The target is L-threonylcarbamoyladenylate synthase from Bacteroidota.

Target sequence: MKEIRENRPYERHKDKTINNSTDSSKDRYDSTDMSKAIEVLQSGGIILYPTDTVWGIGCDATNEEAVKKIYELKHRIDSKSMLVLVGSEGALQQYVEEVPETAWMLIETAVNPLTIIYDRPKGLAKNLLSEDGSAGIRITNELFSRTLCQRLRKPIVSTSANIAGEKTPRNFTEITPEIIEGVDYVVKFRREDTNKSKPSNIIKVSDSGIIKIIR

Starting minibinder sequence: MIKRSYEEAKAIMAGWSPELQEKYGDLIRQLADEIEKAEHVDDPEERENKLELFYDIILRLLAKGSAEQAAQ

Modelled complex:
């Protein structure tokens, strides 16, 4: 329907391989870069990758051992959950028992990246969950991270690319060597993007549709 | 400003079918409550960020409900 206004950037799934090898365009990635990231994720490894917000450390969000590697790299001392990315509304429904109508309305209307904390996620690694069993999940529309989720067909962890307690990197140049050297693969796409990004908004949505603004 | 904006939202919704008022009204009401809380946040940057978030969502919900009303 022509009246339907999109909240997402334009997507070019059909052109992703041709333009990445010899072109510095930020709208395109090298197909080898994508296939290497997927191979590492499938092997239970961890990656450093660009998202619709800040750069993230990621792994297969259904793999407890991979999640543990991220906690160890970040020197994390509490069990706070890490955020999870999915590539579509269909994927979201695979990892939440019942997505509340309120959540759908927020997703459809959000202008900026939005993470929703759901009461009853499913199929995620148990060491990702908060103490009450909840988890924060975001649908990403950014080219690389969205494609990664869709091709892996698994949700992917997204946590800020810093040691716990240190400042969140706003772009690739702010990521310390300890993080870069501690992951199994560093995605090449958008390393040269020096724009400063910020984390998503976060809204908790209960099964009954009660909202709470976290950030 | 928030009370005026929410009164405007209520006036717009009053023109919708009861089904659409029920579909969108609870969320818009909750967002208005969050706006009122956010106005009392001491840090000016935090306050403005939260207010911007809530107003953007409310405006889009109103536009969405109005478009659905016109299609009925």
């Amino acid at each position: 329907m022509k009246e339907i206004r999109e909240n997402r950037p334009y997507e070019r799934h059909k052109d992703k391989t041709i333009n990445n090898s010899t072109d510095s365009s930020k709208d395109r990635y090298d197909s080898t870069d994508m296939s290497k990231a997927i191979e590492v994720l499938q092997s239970g490894g961890i990656i450093l990758y660009p998202t619709d917000t800040v750069w993230g450390i990621g792994c297969d969000a259904t793999n407890e051992e991979a999640v543990k590697k991220i906690y160890e790299l970040k020197h994390r001392i509490d069990s706070k959950s890490m955020l999870v990315l999915v590539g579509s509304e269909g994927a979201l429904q695979q990892y939440v028992e019942e997505v509340p109508e309120t959540a759908w309305m927020l997703i459809e209307t959000a202008v900026n990246p939005l993470t929703i904390i759901y009461d009853r996620p499913k199929g995620l690694a148990k060491n990702l969950l908060s103490e009450d069993g909840s988890a924060g999940i975001r649908i990403t529309n950014e080219l690389f991270s969205r494609t990664l989720c869709q091709r892996l067909r698994k949700p992917i962890v997204s946590t800020s690319a810093n040691i716990a307690g240190e400042k969140t990197p706003r772009n690739f140049t702010e990521i310390t060597p300890e993080i870069i050297e501690g992951v199994d693969y560093v995605v090449k796409f958008r390393r040269e993007d020096t724009n400063k990004s910020k984390p998503s908004n976060i809204i908790k949505v209960s099964d009954s549709g009660i909202i709470k603004i976290i950030r | 400003m928030i009370k005026r904006s929410y009164e405007e939202a209520k006036a717009i919704m009053a023109g919708w079918s009861p089904e659409l008022q029920e579909k969108y009204g609870d969320l818009i009401r909750q967002l208005a409550d969050e706006i009122e809380k956010a106005e009392h946040v001491d840090d000016p940057e935090e306050r403005e960020n939260k207010l911007e978030l809530f107003y953007d969502i409310i405006l889009r919900l109103l536009a969405k409900g109005s478009a659905e009303q016109a299609a009925q």

Every structure and every effect on binding described here comes from computation, not experiment.

The first candidate combines L27→E in the binder's second helix with K64→I in its third, and it looks like a far worse binder than the starting design in the prediction. Originally, L27 nestles among target residues T102, M105, L106 and I211, while K64 forms a salt bridge with target E108. The variant cannot be placed reliably, so there are no new contacts to inspect. A charge in a largely hydrophobic patch and a broken ion pair could both be costly. The starting design remains the current lead.

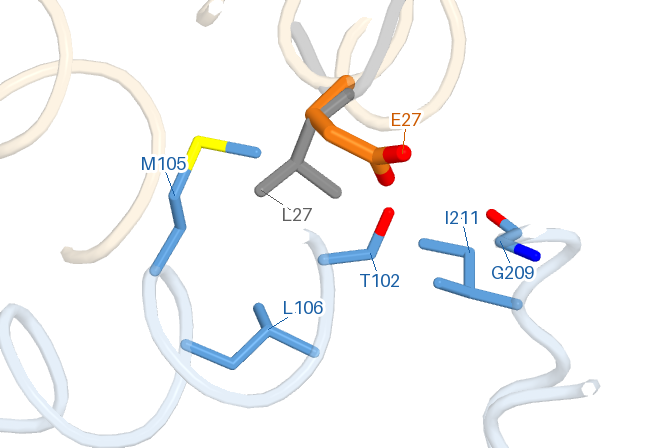
L27→E overlaid on the earlier pose, with the old side chain gray, the new one orange, and target T102, M105, L106 and I211 blue. The close-ups each come from a single predicted structure, whose polar contacts are dashed; the text follows the consensus of the predictions, so the two can differ.

Per the model, binding after E34→R and R47→K moves downward relative to the current lead. On helix 2, arginine keeps the glutamate's contact with target I213 and adds a hydrogen bond to the backbone of target I211, but binder Q30 loses touch with target I210. Position 47, on helix 3, makes no lasting contact either way, so I suspect position 34. Neither substitution is kept.

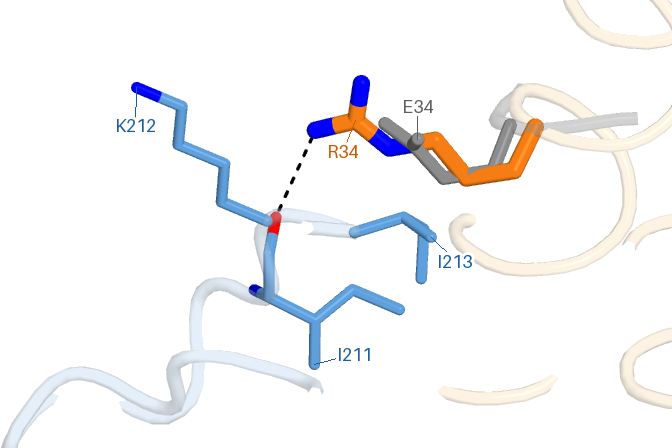
E34→R beside target I211, K212 and I213.

Here's my read on the prediction for L61→F: probably a large loss in affinity. This helix 3 leucine rests on target T109, and phenylalanine also reaches target M105 and L106. Meanwhile, binder L27 loses its own contact with L106. The ring may be crowding a surface that helix 2 already covers, and the current lead keeps its leucine.

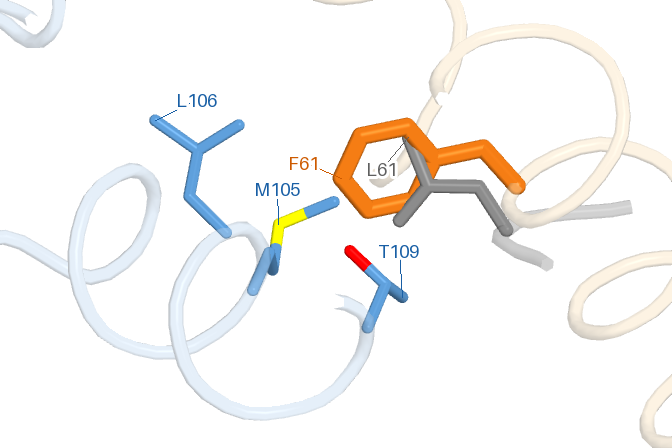
L61→F with target M105, L106 and T109.

The I57→L candidate is predicted to be a better binder than the current lead. Isoleucine at this helix 3 position contacts target L106, whereas leucine lies against target T109 and A110. Moving the branch point one carbon outward may suit the local shape, and leucine is generally more comfortable in a helix. This candidate becomes the current lead.

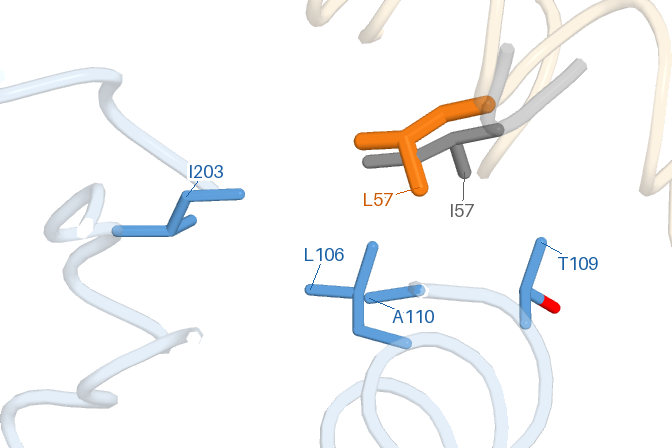
I57→L among target L106, T109, A110 and I203.

Modelled binding after D26→E moves neither up nor down. The aspartate, on helix 2, only grazes target G209, and the longer glutamate finds no steady partner. Keeping the same charge at the rim seems to matter little, and the substitution is not carried forward.

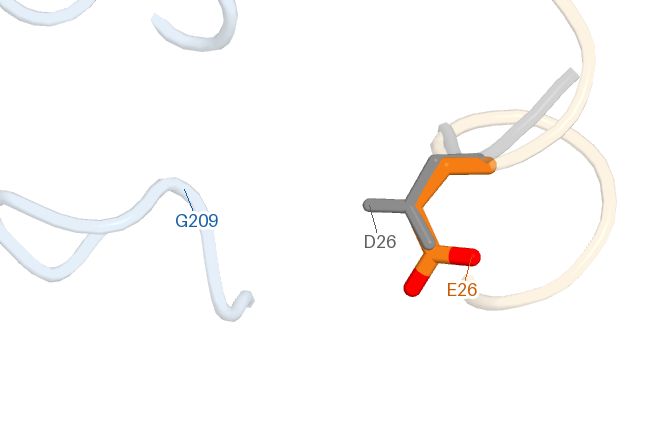
D26→E near target G209.

For L53→V, I read the prediction as probably no real difference. Both side chains reach from helix 3 to target N201, so the shorter valine apparently does the same job. The current lead is unchanged.

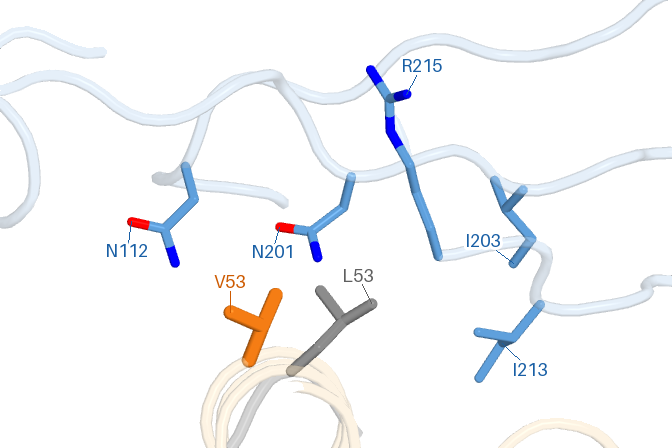
L53→V with target N112, N201, I203, I213 and R215.

The L27→S candidate looks, in the model, like a much worse binder than the current lead. Serine still touches target I211 and hydrogen bonds to its backbone, but gives up the leucine's contacts with target T102, M105 and L106. The binder shifts: its Y24 leaves M105, and its Q30 loses the hydrogen bonds to the target backbone at G209 and I211. New contacts form along helix 3, including a salt bridge from K64 to target E101, without making up the difference. I infer that the leucine's hydrophobic bulk holds helix 2 in register, and it stays.

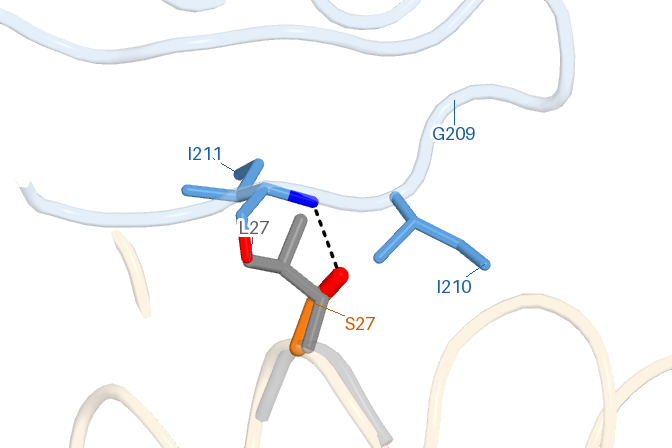
L27→S near target G209, I210 and I211, with the old binder overlaid on the new pose.

With Y24→F and E34→N together, both on helix 2, computed binding falls below that of the current lead. Either ring at position 24 lies against target M105. In the current lead, E34 contacts target I211 and I213 and hydrogen bonds to the I213 backbone; asparagine retains only the packing against I213, and binder K50 loses its contact there. That points toward the shorter side chain at 34, although the missing tyrosine hydroxyl could contribute. Both substitutions are dropped.

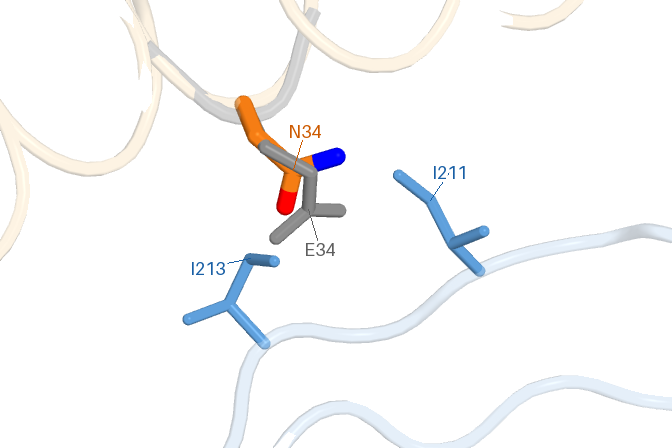
E34→N beside target I211 and I213, with the old binder overlaid on the new pose.

My read on L27→T with Q30→R is probably a large loss in predicted affinity. Of the leucine's partners, threonine keeps only target M105. One turn along helix 2, arginine lies across target G209, I210 and I211 but lacks the glutamine's backbone hydrogen bonds. Binder E34 also loses its packing on target I213, while helix 3 gains some contacts. Either substitution could explain the drop, and the current lead stands.

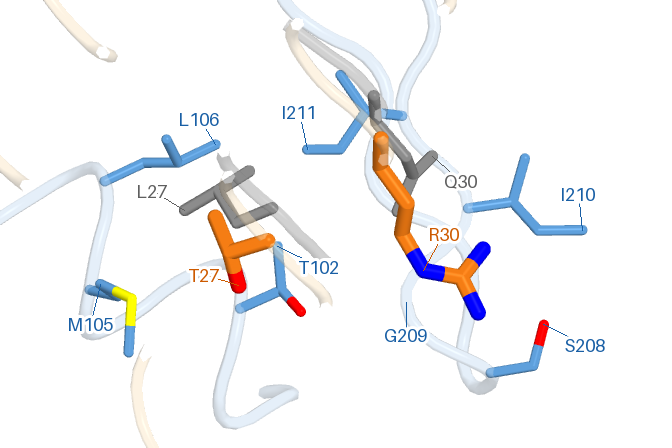
Q30→R and L27→T with target T102, M105, L106 and S208 through I211.

The E34→I candidate is expected to bind worse than the current lead. Isoleucine preserves the packing against target I211 and I213, but the hydrogen bond to the I213 backbone disappears, as does binder K50's contact with that residue. Since this substitution comes alone, it suggests that covering the target strand is only part of what glutamate provides. E34 is retained.

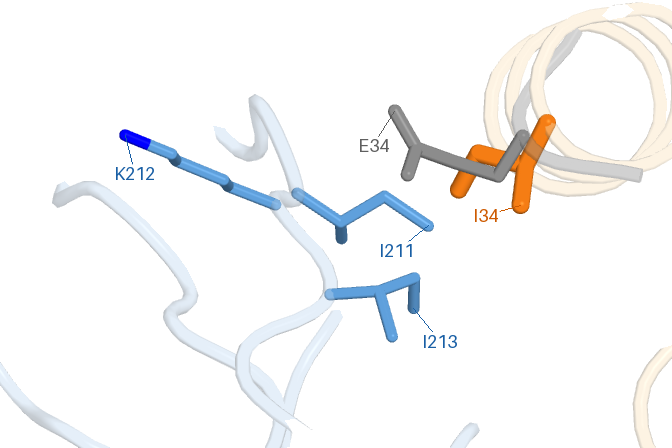
E34→I against target I211, K212 and I213.

Per the model, E34→R with F54→R sends binding sharply downward. R34 hydrogen bonds to the target backbone at I211 instead of I213, and binder K50 again comes away from I213. On helix 3, R54 touches target I213 just as phenylalanine does. Two positive charges around one hydrophobic side chain may be unfavorable, though I cannot divide the blame between them. Neither is kept.

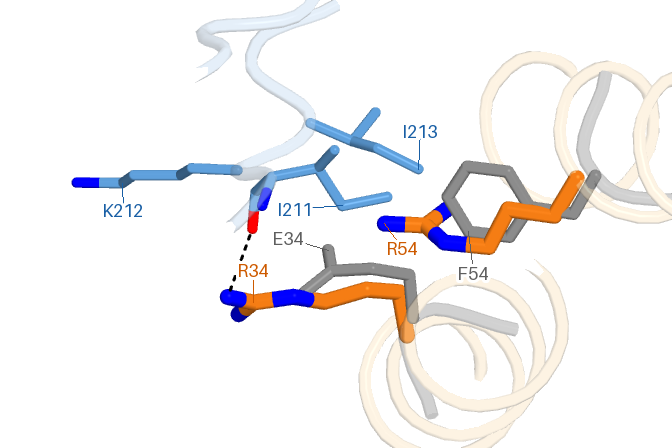
E34→R and F54→R around target I211, K212 and I213.

My reading of R4→I is probably a gain in computed affinity. Position 4 sits in a binder loop, and neither residue makes sustained contact with the target. Elsewhere, binder L57 picks up target L106, so the effect may be indirect, but the contacts do not really explain it. This candidate, which also carries I57→L, becomes the current lead.

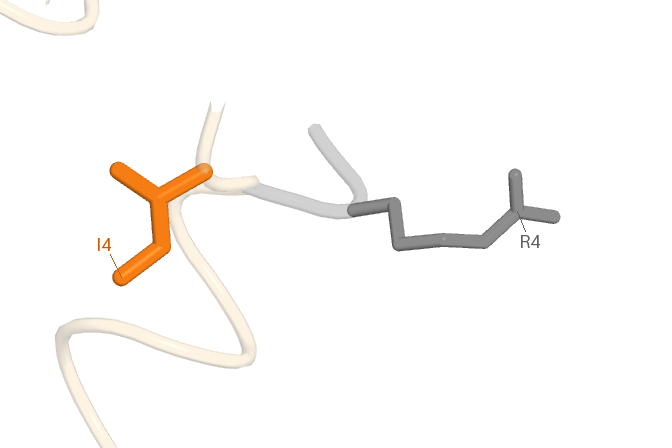
R4→I with the old binder overlaid on the new pose and no target residue near enough to draw.

The candidate with K50→M and L53→R, both on helix 3, looks like neither a better nor a worse binder than the current lead in the prediction. K50 now only brushes target I213, and methionine settles on target R215. R53 keeps the leucine's contact with target N201, hydrogen bonds to it and reaches target N112. Binder E34 and F54 gain contacts too, while L57 loses target L106. The new polar contacts may only repay the cost of shedding water, and the pair is not adopted.

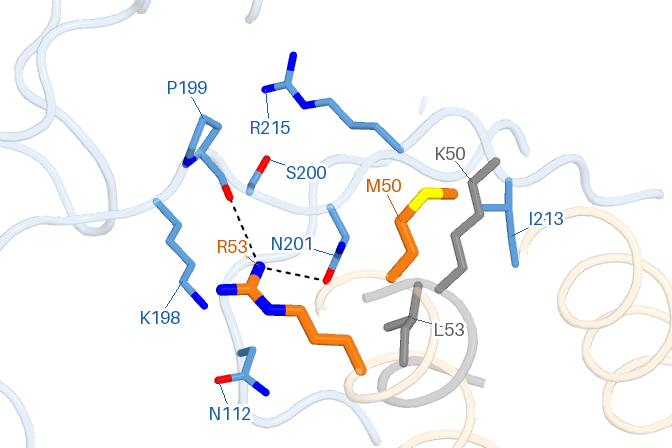
L53→R and K50→M with target N112, N201, I213 and R215.

After L53→T, modelled binding holds level with the current lead. Threonine meets target N201 as leucine does, which fits a position tolerant of both size and polarity. Leucine remains.

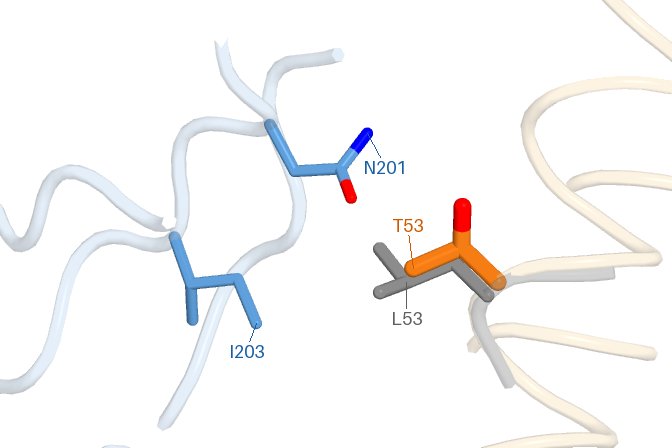
L53→T beside target N201 and I203.

Here's my read on L61→K: probably a large drop in predicted affinity. Lysine keeps the contact with target T109, adds a hydrogen bond to it and forms a salt bridge with target E108. Binder L53 and K64 gain contacts as well, but L27 loses target T102. Like phenylalanine here, lysine gains partners while disturbing L27, so leucine may simply fit best beside that anchor. The current lead is retained.

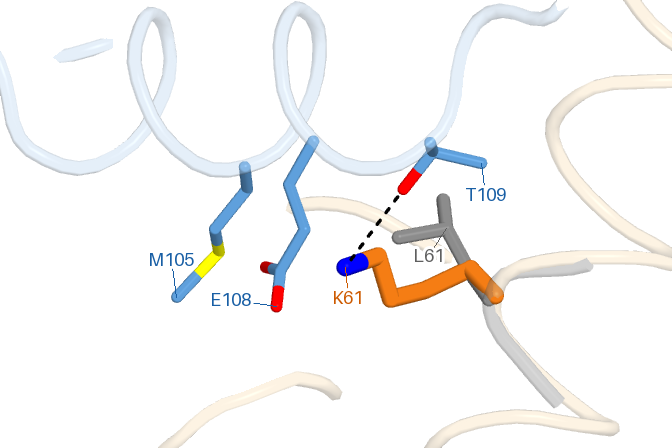
L61→K with target M105, E108 and T109.

The candidate pairing L31→I on helix 2 with F54→G on helix 3 is predicted to bind better than the current lead. Both positions loosen their own packing, leaving I31 just skimming target I211 and G54 scarcely reaching target I213. Their neighbors gain, however: binder L53 now contacts target I203 and I213, and binder E34 adds target K212. Removing the ring may let the helices settle against the target strands despite glycine's usual cost to a helix, but neither substitution is tested alone. Both are carried forward.

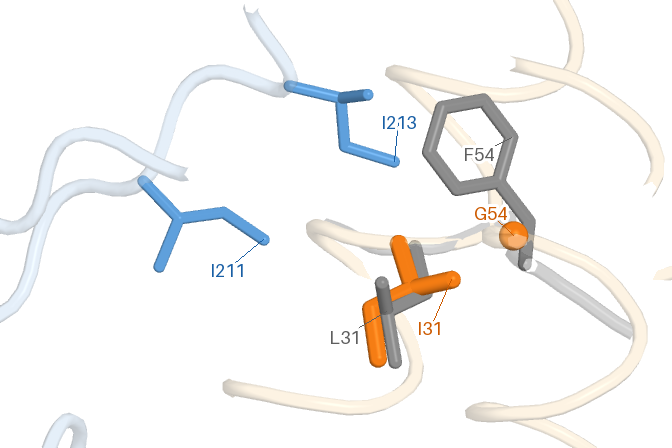
L31→I and F54→G near target I211 and I213.

The best design overall carries R4→I, L31→I, F54→G and I57→L. It is predicted to bind far better than the start, and its interface is modelled with confidence.

Final sequence: MIKISYEEAKAIMAGWSPELQEKYGDLIRQIADEIEKAEHVDDPEERENKLELGYDLILRLLAKGSAEQAAQ

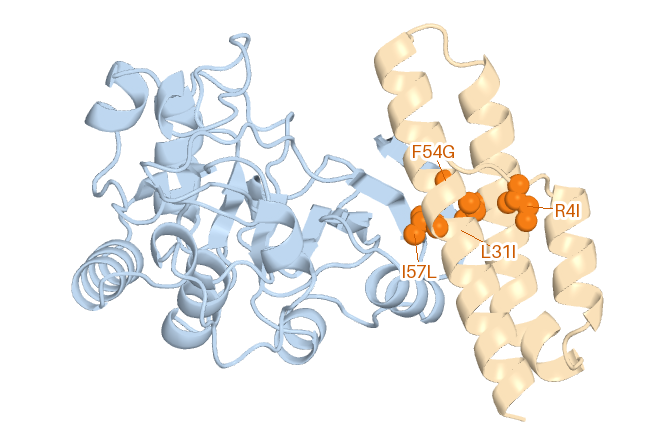
The whole final complex, with the target pale blue, the binder pale orange and side chains that differ from the start as orange spheres.

The predictions favor a binder that covers the target's hydrophobic surface with well-fitted aliphatic side chains: L27 against target T102, M105, L106 and I211, L57 against target L106, T109 and A110, and L61 against target T109. Alongside these, they favor polar side chains that reach the target's strand backbone, with Q30 bonding to G209 and I211 and E34 to I213. Binder Y24, R60 and K64 flank this core, though their individual contributions are untested. Isoleucine at binder position 4 is preferred for unclear reasons, and I31 and G54 are preferred as a pair, while positions 26, 50 and 53 tolerate the changes tried. The predictions argue against small polar or charged residues at 27, phenylalanine or lysine at 61, and replacing the glutamate at 34, even where the replacement makes new contacts of its own.